The starting design was a 94-residue helical minibinder set against a largely helical face of chorismate mutase from Campylobacterota. All structures and binding effects described here were computed, and none has been checked by experiment.

Target sequence: MEIDKCTTLEEARKKIDEVDEEIVKLIAKRNDYIKQIAHFKTSVDEVKAEERISDVISRVRQQAIDLGLSPNLINDLYVRMIDAMVESEIAEFNNAKSF

Starting binder sequence: SSLLGDILDALSPEGKRAMKRVFRLMKDGQKDPDPDPRKTFRKIARILKKNRKYFDKAQVEELIELVEEIANAKEINMKADVHKILKLIIYFNI

Co-folded model of the target and the binder:
Amino acid sequence: MEIDKCTTLEEARKKIDEVDEEIVKLIAKRNDYIKQIAHFKTSVDEVKAEERISDVISRVRQQAIDLGLSPNLINDLYVRMIDAMVESEIAEFNNAKSF
Amino acid sequence: SSLLGDILDALSPEGKRAMKRVFRLMKDGQKDPDPDPRKTFRKIARILKKNRKYFDKAQVEELIELVEEIANAKEINMKADVHKILKLIIYFNI
């Protein structure tokens, strides 16, 4: 991973803003793929929901280790991100008139 | 479109009808408090059991297990327990 050495506060903040833009794009992309999974019923494996979530967390923890990022930090971020998505869907369910 | 909507649309016609009945029971239970919420969750379990073959086997068994645990609990909170069921359904897509 190539990281430029910043010489000013302004330069460092600009680099962070650029990274944040990419993070938001990737989250949006991730959510789109989750919606696509709903349409592949014949591809559903026999793994319990808890095990699937644990597998996702275990994988991102290892990726964090490989990149020198705290695995506990990424673990917390992913749990919170998934929870936020779930709460958003449940709020939409509660606000919908019918299904 | 919502994820829950996409989940419904991907089911067979029979599965979709069954799950829509489950969703309606949950929504109605939250809006017009059922004086016997245990009866509501028992009915949900019956619908899922009767329609097992229209769902992924592992997922529907996990969902039935949760609904029966709720129906047999000492205390039942309609809003909190509906939240648990919806969370599990959403988790099947993660």

Binder helix 1 ran past target I34, K35 and H39 and also reached E89, F93 and F99. Helix 2 met the same two target phenylalanines, and helix 4 lay near target E46, K48 and A49. Helix 5 and the terminal I94 covered a mostly nonpolar stretch that included target I53, V86 and I90. Each variant was compared with the parent, meaning the highest-scoring design at that point. Swaps are numbered by binder position.

## Variant 1: position 6

D6→E was predicted to strengthen binding. The aspartate, in helix 1, had only grazed target K35, A38 and H39. Glutamate rested against K35 and formed a hydrogen bond to H39. Its extra methylene probably supplied the reach needed to use the same carboxylate at this polar patch. The variant became the parent.

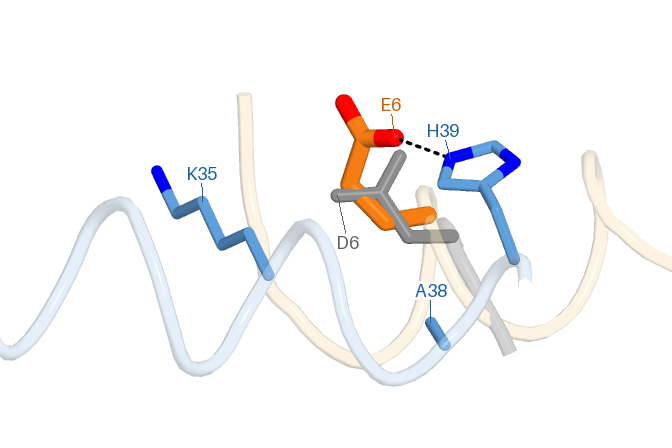
D6→E is shown beside target K35, A38 and H39, with the old side chain gray, the new one orange and target residues blue. Here and below, any dashes link polar atoms that lie close in one sampled model; a bond that most other predictions lack is treated as absent in the text.

## Variant 2: position 86

L86→E was predicted to bind far worse. The leucine of helix 5 had sat against target I90 and F93, whereas the glutamate variant could not be placed reliably on the target. A carboxylate there would probably lose its water without gaining a polar partner. The parent was kept.

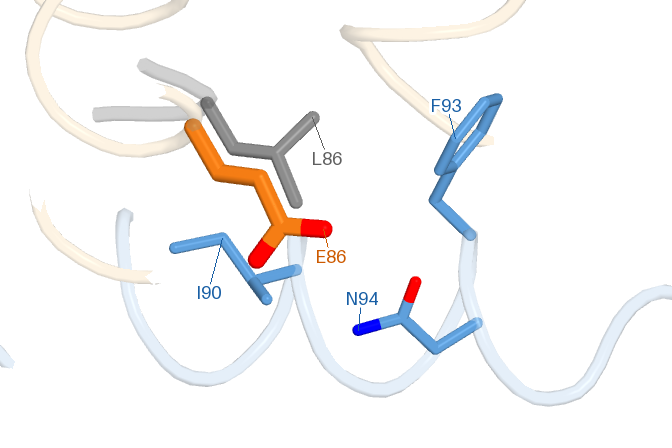
L86→E is shown with target I90, F93 and N94.

## Variant 3: positions 10 and 90

A10→G/I90→Y scored about level with the parent. In helix 1, glycine gave up most of the alanine's contact with target A38 and H39, while binder I7 gained contact with A38. In helix 5, tyrosine kept target V86 and E89 and added M85. Binder K27 reached target F99, but binder L8 lost F99, Y91 lost target A49, and L4 lost a backbone hydrogen bond to target E89. Gains and losses may have canceled, and the pair was not adopted.

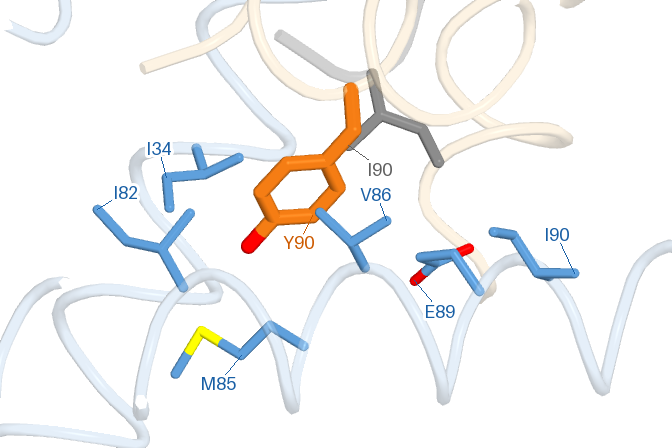
I90→Y is shown among target I34, I82, M85, V86, E89 and I90.

## Variant 4: position 3

L3→F scored far below the parent. Like leucine, the phenylalanine in helix 1 touched target I34, K35 and E89 and kept the backbone hydrogen bond to E89. The only losses were the hydrogen bonds from D56, in a binder loop, to target T42. These contacts hardly explained so large a drop, although a rigid ring may have fitted the site less well. Leucine stayed.

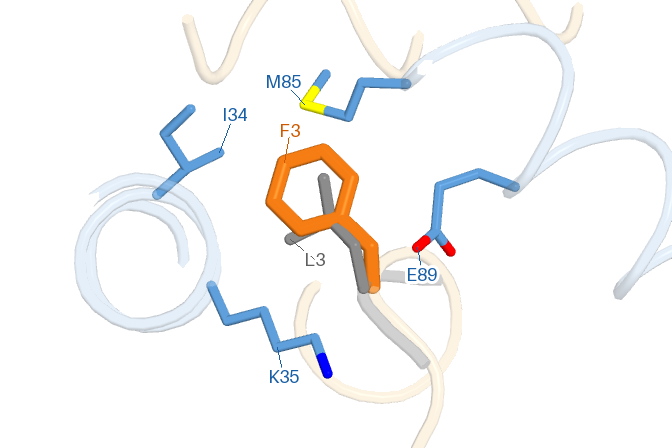
L3→F is shown with target I34, K35, M85 and E89.

## Variant 5: positions 83 and 94

H83→Y/I94→V left predicted binding essentially unchanged. Tyrosine reproduced the histidine's hydrogen bond to target E87 and its contacts with E87 and I90. At the binder's C-terminus, the shorter valine held target I53 and I82, lost M85 and made a backbone hydrogen bond to R52. Binder L4 also gained contact with target E89. Both swaps largely preserved the local chemistry, and neither was carried forward.

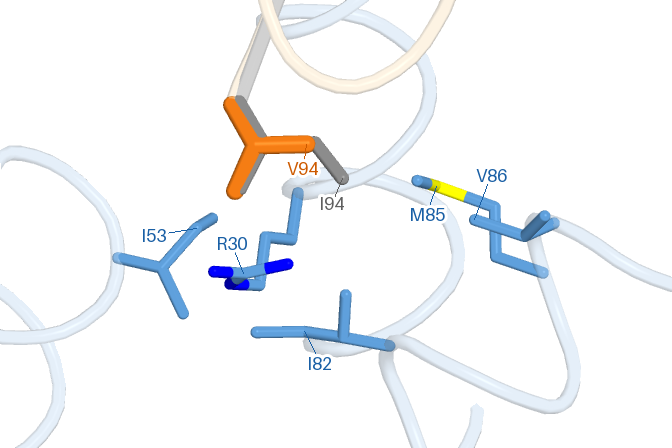
I94→V is shown with target R30, I53, I82, M85 and V86.

## Variant 6: positions 86 and 91

L86→F/Y91→R, both in helix 5, was a poorer predicted binder. Phenylalanine kept the leucine's partners, target I90 and F93. Arginine retained target I53 and formed a salt bridge with D83, but gave up the tyrosine's contacts with A49 and V86. Binder R24 and K27 gained contacts, while M26 lost target F93 and D56 lost its bonds to target T42. The salt bridge may not have repaid the lost nonpolar coverage, though either swap could have caused the decline. Both were dropped.

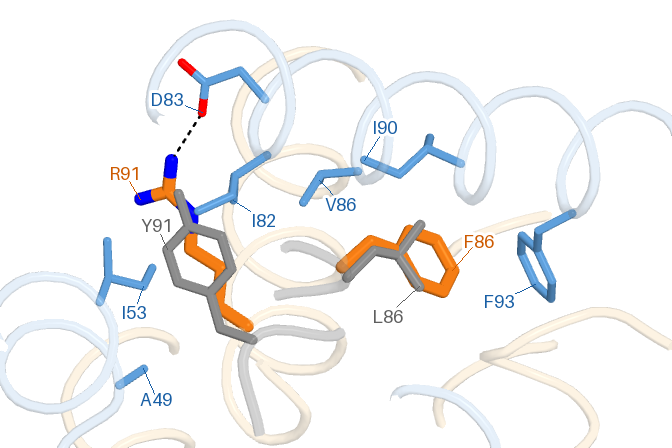
L86→F/Y91→R is shown with target A49, I53, I82, D83, V86, I90 and F93.

## Variant 7: position 91

Y91→N was predicted to weaken binding. Tyrosine had spanned target A49, I53 and V86, while the small polar asparagine reached only I53. The bonds from binder D56 to target T42 were again absent. Asparagine lost the same two partners as arginine had, suggesting that this nonpolar patch needed the breadth of a ring. The parent remained in place.

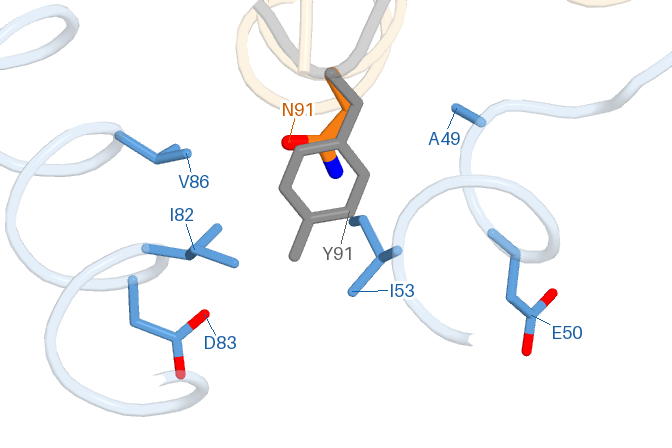
Y91→N is shown with target A49, E50, I53, I82, D83 and V86.

## Variant 8: positions 27 and 62

K27→R/E62→D was inferior by the score. In helix 2, arginine still touched target F93 and added contacts with A96 and K97, but its backbone partners for hydrogen bonding shifted from F93 and A96 to A96 and K97. In helix 4, the shorter aspartate scarcely reached target K48 and lost the hydrogen bond to the A49 backbone. Binder R24 gained a bond to the target F99 backbone, while F92 lost target A49 and D56 lost target T42. Reduced reach at 62 was a plausible but unisolated cause, and the pair was set aside.

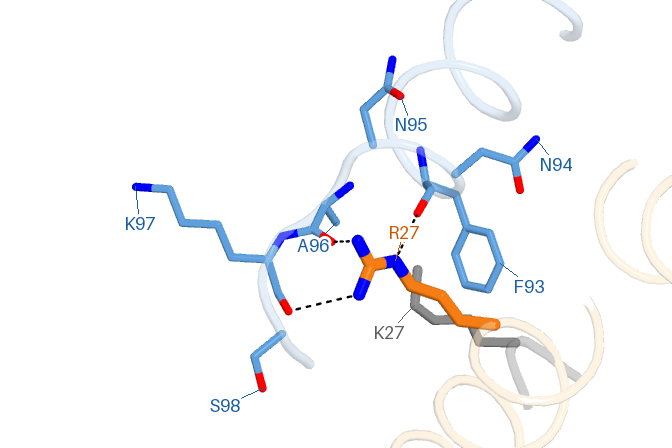
K27→R is shown beside target F93, N94, N95, A96, K97 and S98.

## Variant 9: position 6

E6→M scored below the parent. Methionine still lay against target K35 but made no hydrogen bond to H39. Binder A10 also lost H39, and D56 lost its bonds to target T42. Together with the aspartate result, this suggested that position 6 needed both length and a polar tip. Glutamate was retained.

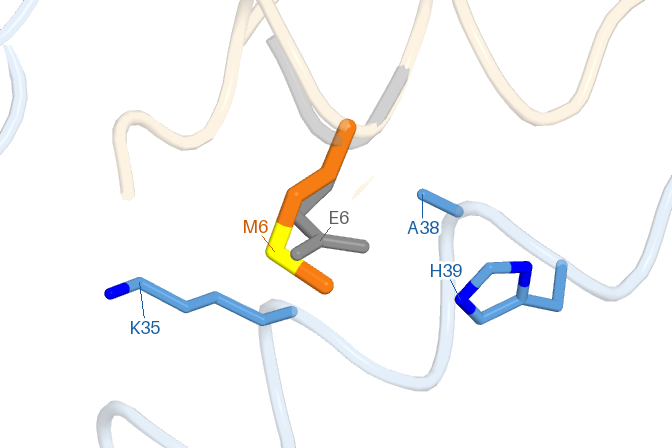
E6→M is shown with target K35, A38 and H39.

## Variant 10: positions 3 and 90

L3→F/I90→V was a much poorer predicted binder. Phenylalanine kept the leucine's contacts and added target N31 and M85, while valine matched isoleucine in touching target V86 and E89. Binder D56 lost its bond to the target T42 backbone. L3→F alone had already caused a large drop, so the valine was not needed to explain this one. Neither swap was kept.

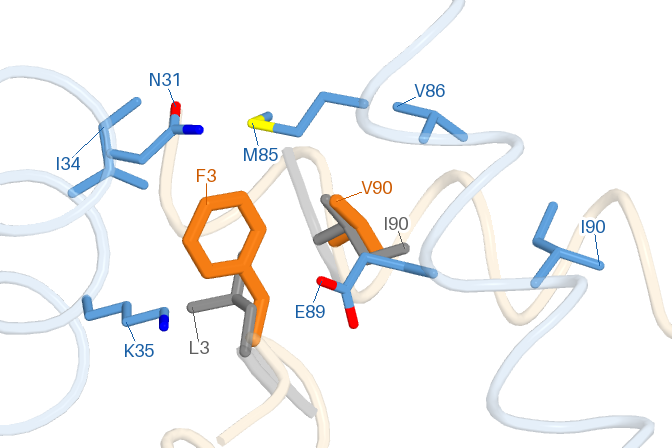
L3→F/I90→V is shown with target N31, I34, K35, M85, V86, E89 and I90.

## Variant 11: position 10

A10→G was predicted to bind better. Glycine only brushed target A38 and H39, which alanine had touched directly, but binder I7 gained contact with A38. Glycine usually destabilizes a helix, yet removing the methyl group may have let helix 1 settle more favorably on the target. The result also implied that I90→Y had offset this benefit in variant 3. This design became the parent.

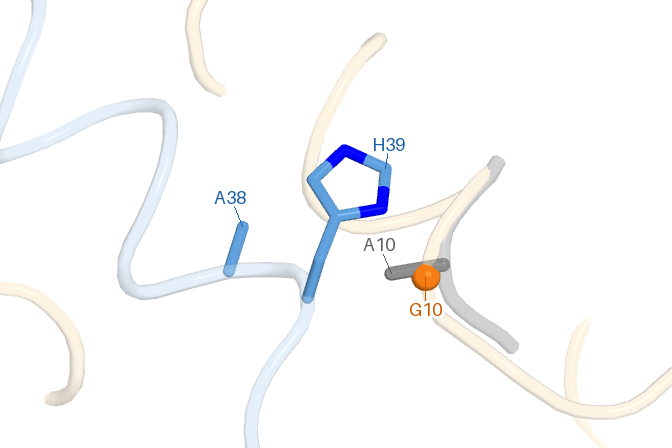
A10→G is shown with target A38 and H39.

## Variant 12: positions 4 and 7

L4→F/I7→V, both in helix 1, was superior by the score. Phenylalanine kept target F93 and F99 and lay against E89, replacing a backbone hydrogen bond to that residue. Valine drew back from target A38, and binder N93 gained contact with target I34. A ring beside two target rings offered a plausible source of the gain, but the swaps were not tried separately. Both were carried into the new parent.

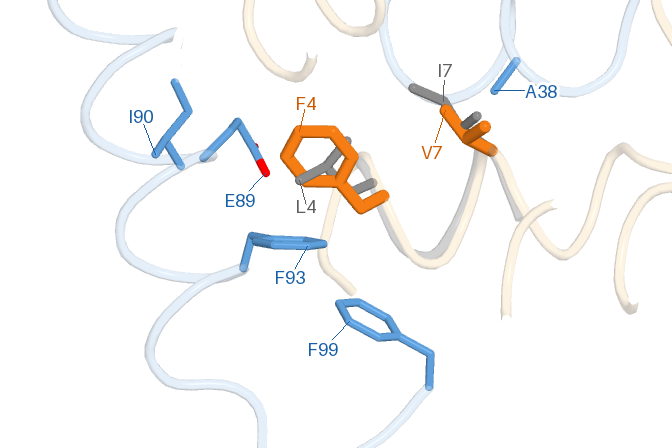
L4→F/I7→V is shown with target A38, E89, I90, F93 and F99.

## Variant 13: positions 6 and 8

E6→Q/L8→Y was predicted to bind worse. Glutamine preserved the contact with target K35 and the hydrogen bond to H39, and tyrosine, also in helix 1, still touched target F99. Elsewhere, binder K27 lost a bond to the target N94 backbone and binder N93 lost target I34. Removing a negative charge near K35 or adding bulk beside F99 could have been responsible, but the contacts did not distinguish the two. The parent stood.

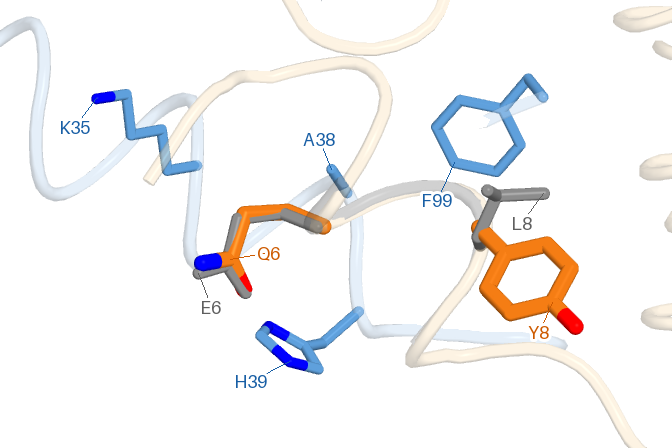
E6→Q/L8→Y is shown with target K35, A38, H39 and F99.

## Variant 14: position 56

D56→P made no appreciable difference to the score. In this parent the loop aspartate only skimmed target K41 and T42, and proline made no consistent contact. The position appeared peripheral, which cast doubt on the lost T42 bonds as an explanation for earlier declines. The swap was not adopted.

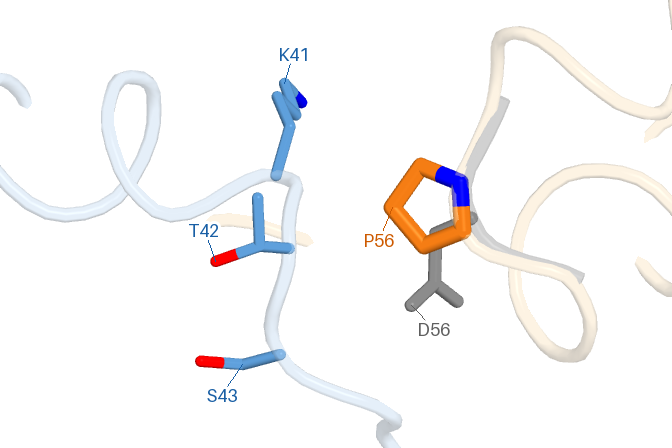
D56→P is shown near target K41, T42 and S43.

## Variant 15: position 3

L3→W was predicted to weaken binding greatly. Tryptophan touched target I34, K35 and E89, added M85, and hydrogen-bonded to E89 in place of the leucine's backbone bond. Binder E6 gained contact with target H39. However, binder F4 lost target F99, N93 lost target I34, and E65 lost a salt bridge with target K48. As with phenylalanine, a bulky ring may have disturbed the binder's seating despite ample local contact. Leucine was kept.

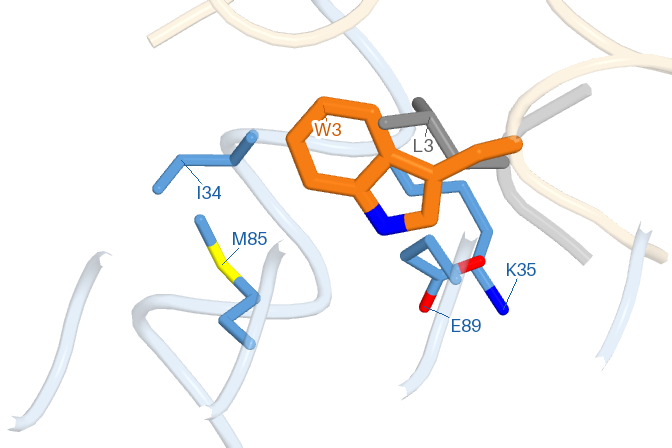
L3→W is shown with target I34, K35, M85 and E89.

## Variant 16: positions 4 and 94

F4→K/I94→Y scored well below the parent, by a large margin, and yielded no trustworthy bound arrangement. The parent's F4 had touched target E89, F93 and F99, while its I94 had met target I53 and M85 and made a backbone hydrogen bond to R52. Lysine may have put a charge into an aromatic cluster, or tyrosine may have crowded the terminal site. The effects could not be separated, and both swaps were discarded.

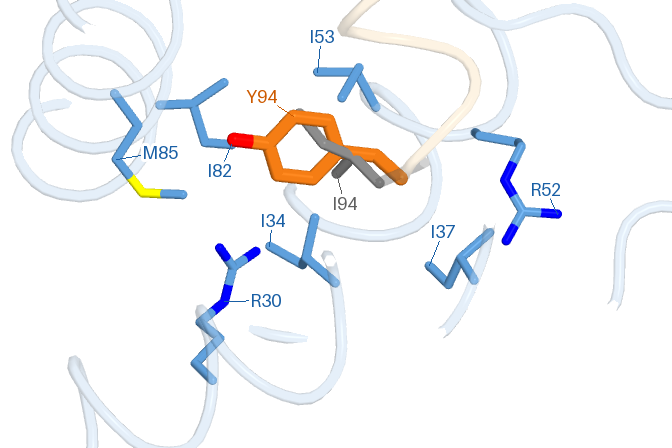
I94→Y is shown with target R30, I34, I37, R52, I53, I82 and M85.

## Variant 17: position 86

L86→D was far inferior by the score. The leucine's contacts with target I90 and F93 gave way to a complex whose geometry was uncertain. Acids of both lengths had now behaved alike, supporting the inference that this nonpolar site disfavored a carboxylate. The parent was unchanged.

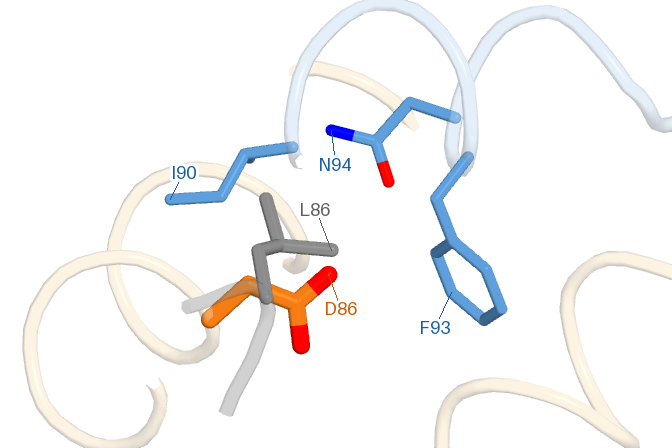
L86→D is shown with target I90, F93 and N94.

## Variant 18: position 83

H83→Q was predicted to bind about as well as the parent. Glutamine, in helix 5, kept target I90 but lost both the contact and the hydrogen bond with E87. That bond apparently added little, perhaps because water could replace it. Histidine was retained.

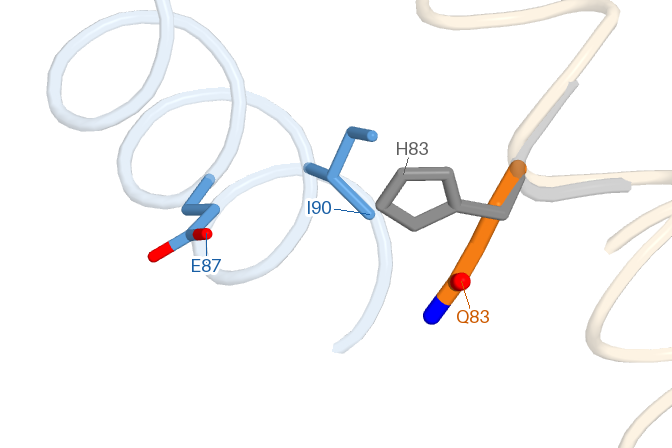
H83→Q is shown with target E87 and I90.

## Variant 19: positions 62 and 86

E62→W/L86→M was predicted to bind much worse. Tryptophan touched target E46 instead of K48 and lost the hydrogen bond to the A49 backbone, while methionine kept target I90 and F93. Binder D56 gained a bond to the target V44 backbone, but E65 lost its salt bridge with target K48, F4 lost target F99, and K27 lost its bond to target N94. Disruption around K48 was a likely contributor, although a cost from methionine could not be excluded. The pair was not kept.

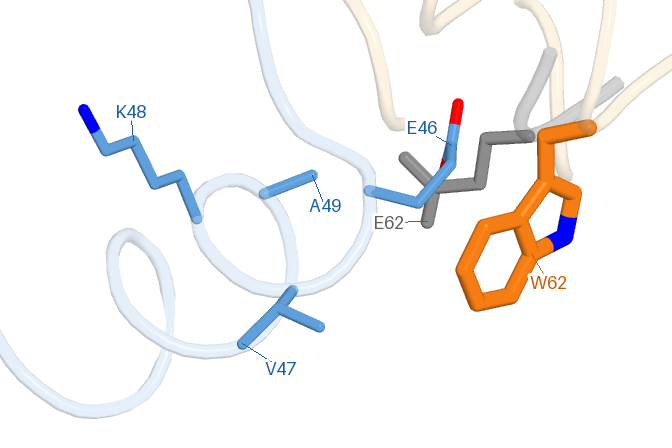
E62→W is shown with target E46, V47, K48 and A49.

## The final design

The best design was variant 12, carrying L4→F/D6→E/I7→V/A10→G, all in helix 1. It was predicted to bind far better than the starting design, and its interface was modeled with confidence.

Final binder sequence: SSLFGEVLDGLSPEGKRAMKRVFRLMKDGQKDPDPDPRKTFRKIARILKKNRKYFDKAQVEELIELVEEIANAKEINMKADVHKILKLIIYFNI

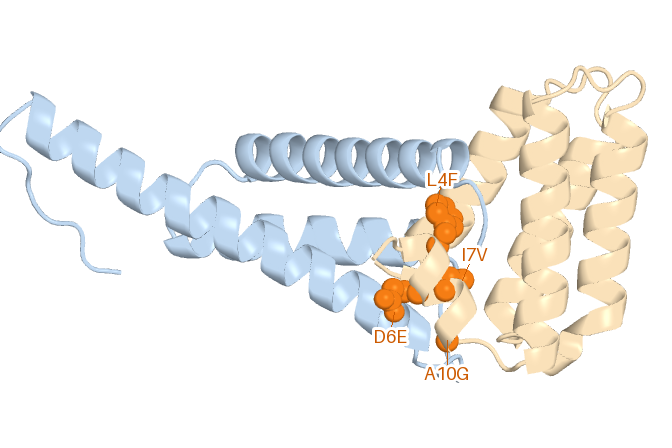
The whole final complex is shown with the target pale blue, the binder pale orange and the side chains that differ from the start as orange spheres.

The predictions favored nonpolar side chains matched to the size of their sites. Binder L3 suited target I34, K35 and E89, L86 suited target I90 and F93, and Y91 spanned target A49, I53 and V86. Binder F4, favored together with V7, joined F23 against target F93 and F99, while I94 closed the interface at target I53 and M85. Glycine was preferred to alanine beside target A38 and H39.

Among polar contacts, the predictions favored glutamate at binder position 6, long enough to reach target H39 alongside K35. They were also consistent with keeping binder E62 and E65 near target K48, though neither was varied alone. Binder positions 56 and 83 tolerated the swaps tried. The clearest things to avoid were aromatic rings at binder position 3, acids at 86 and a small polar residue at 91. Additional contacts alone did not ensure better predicted binding.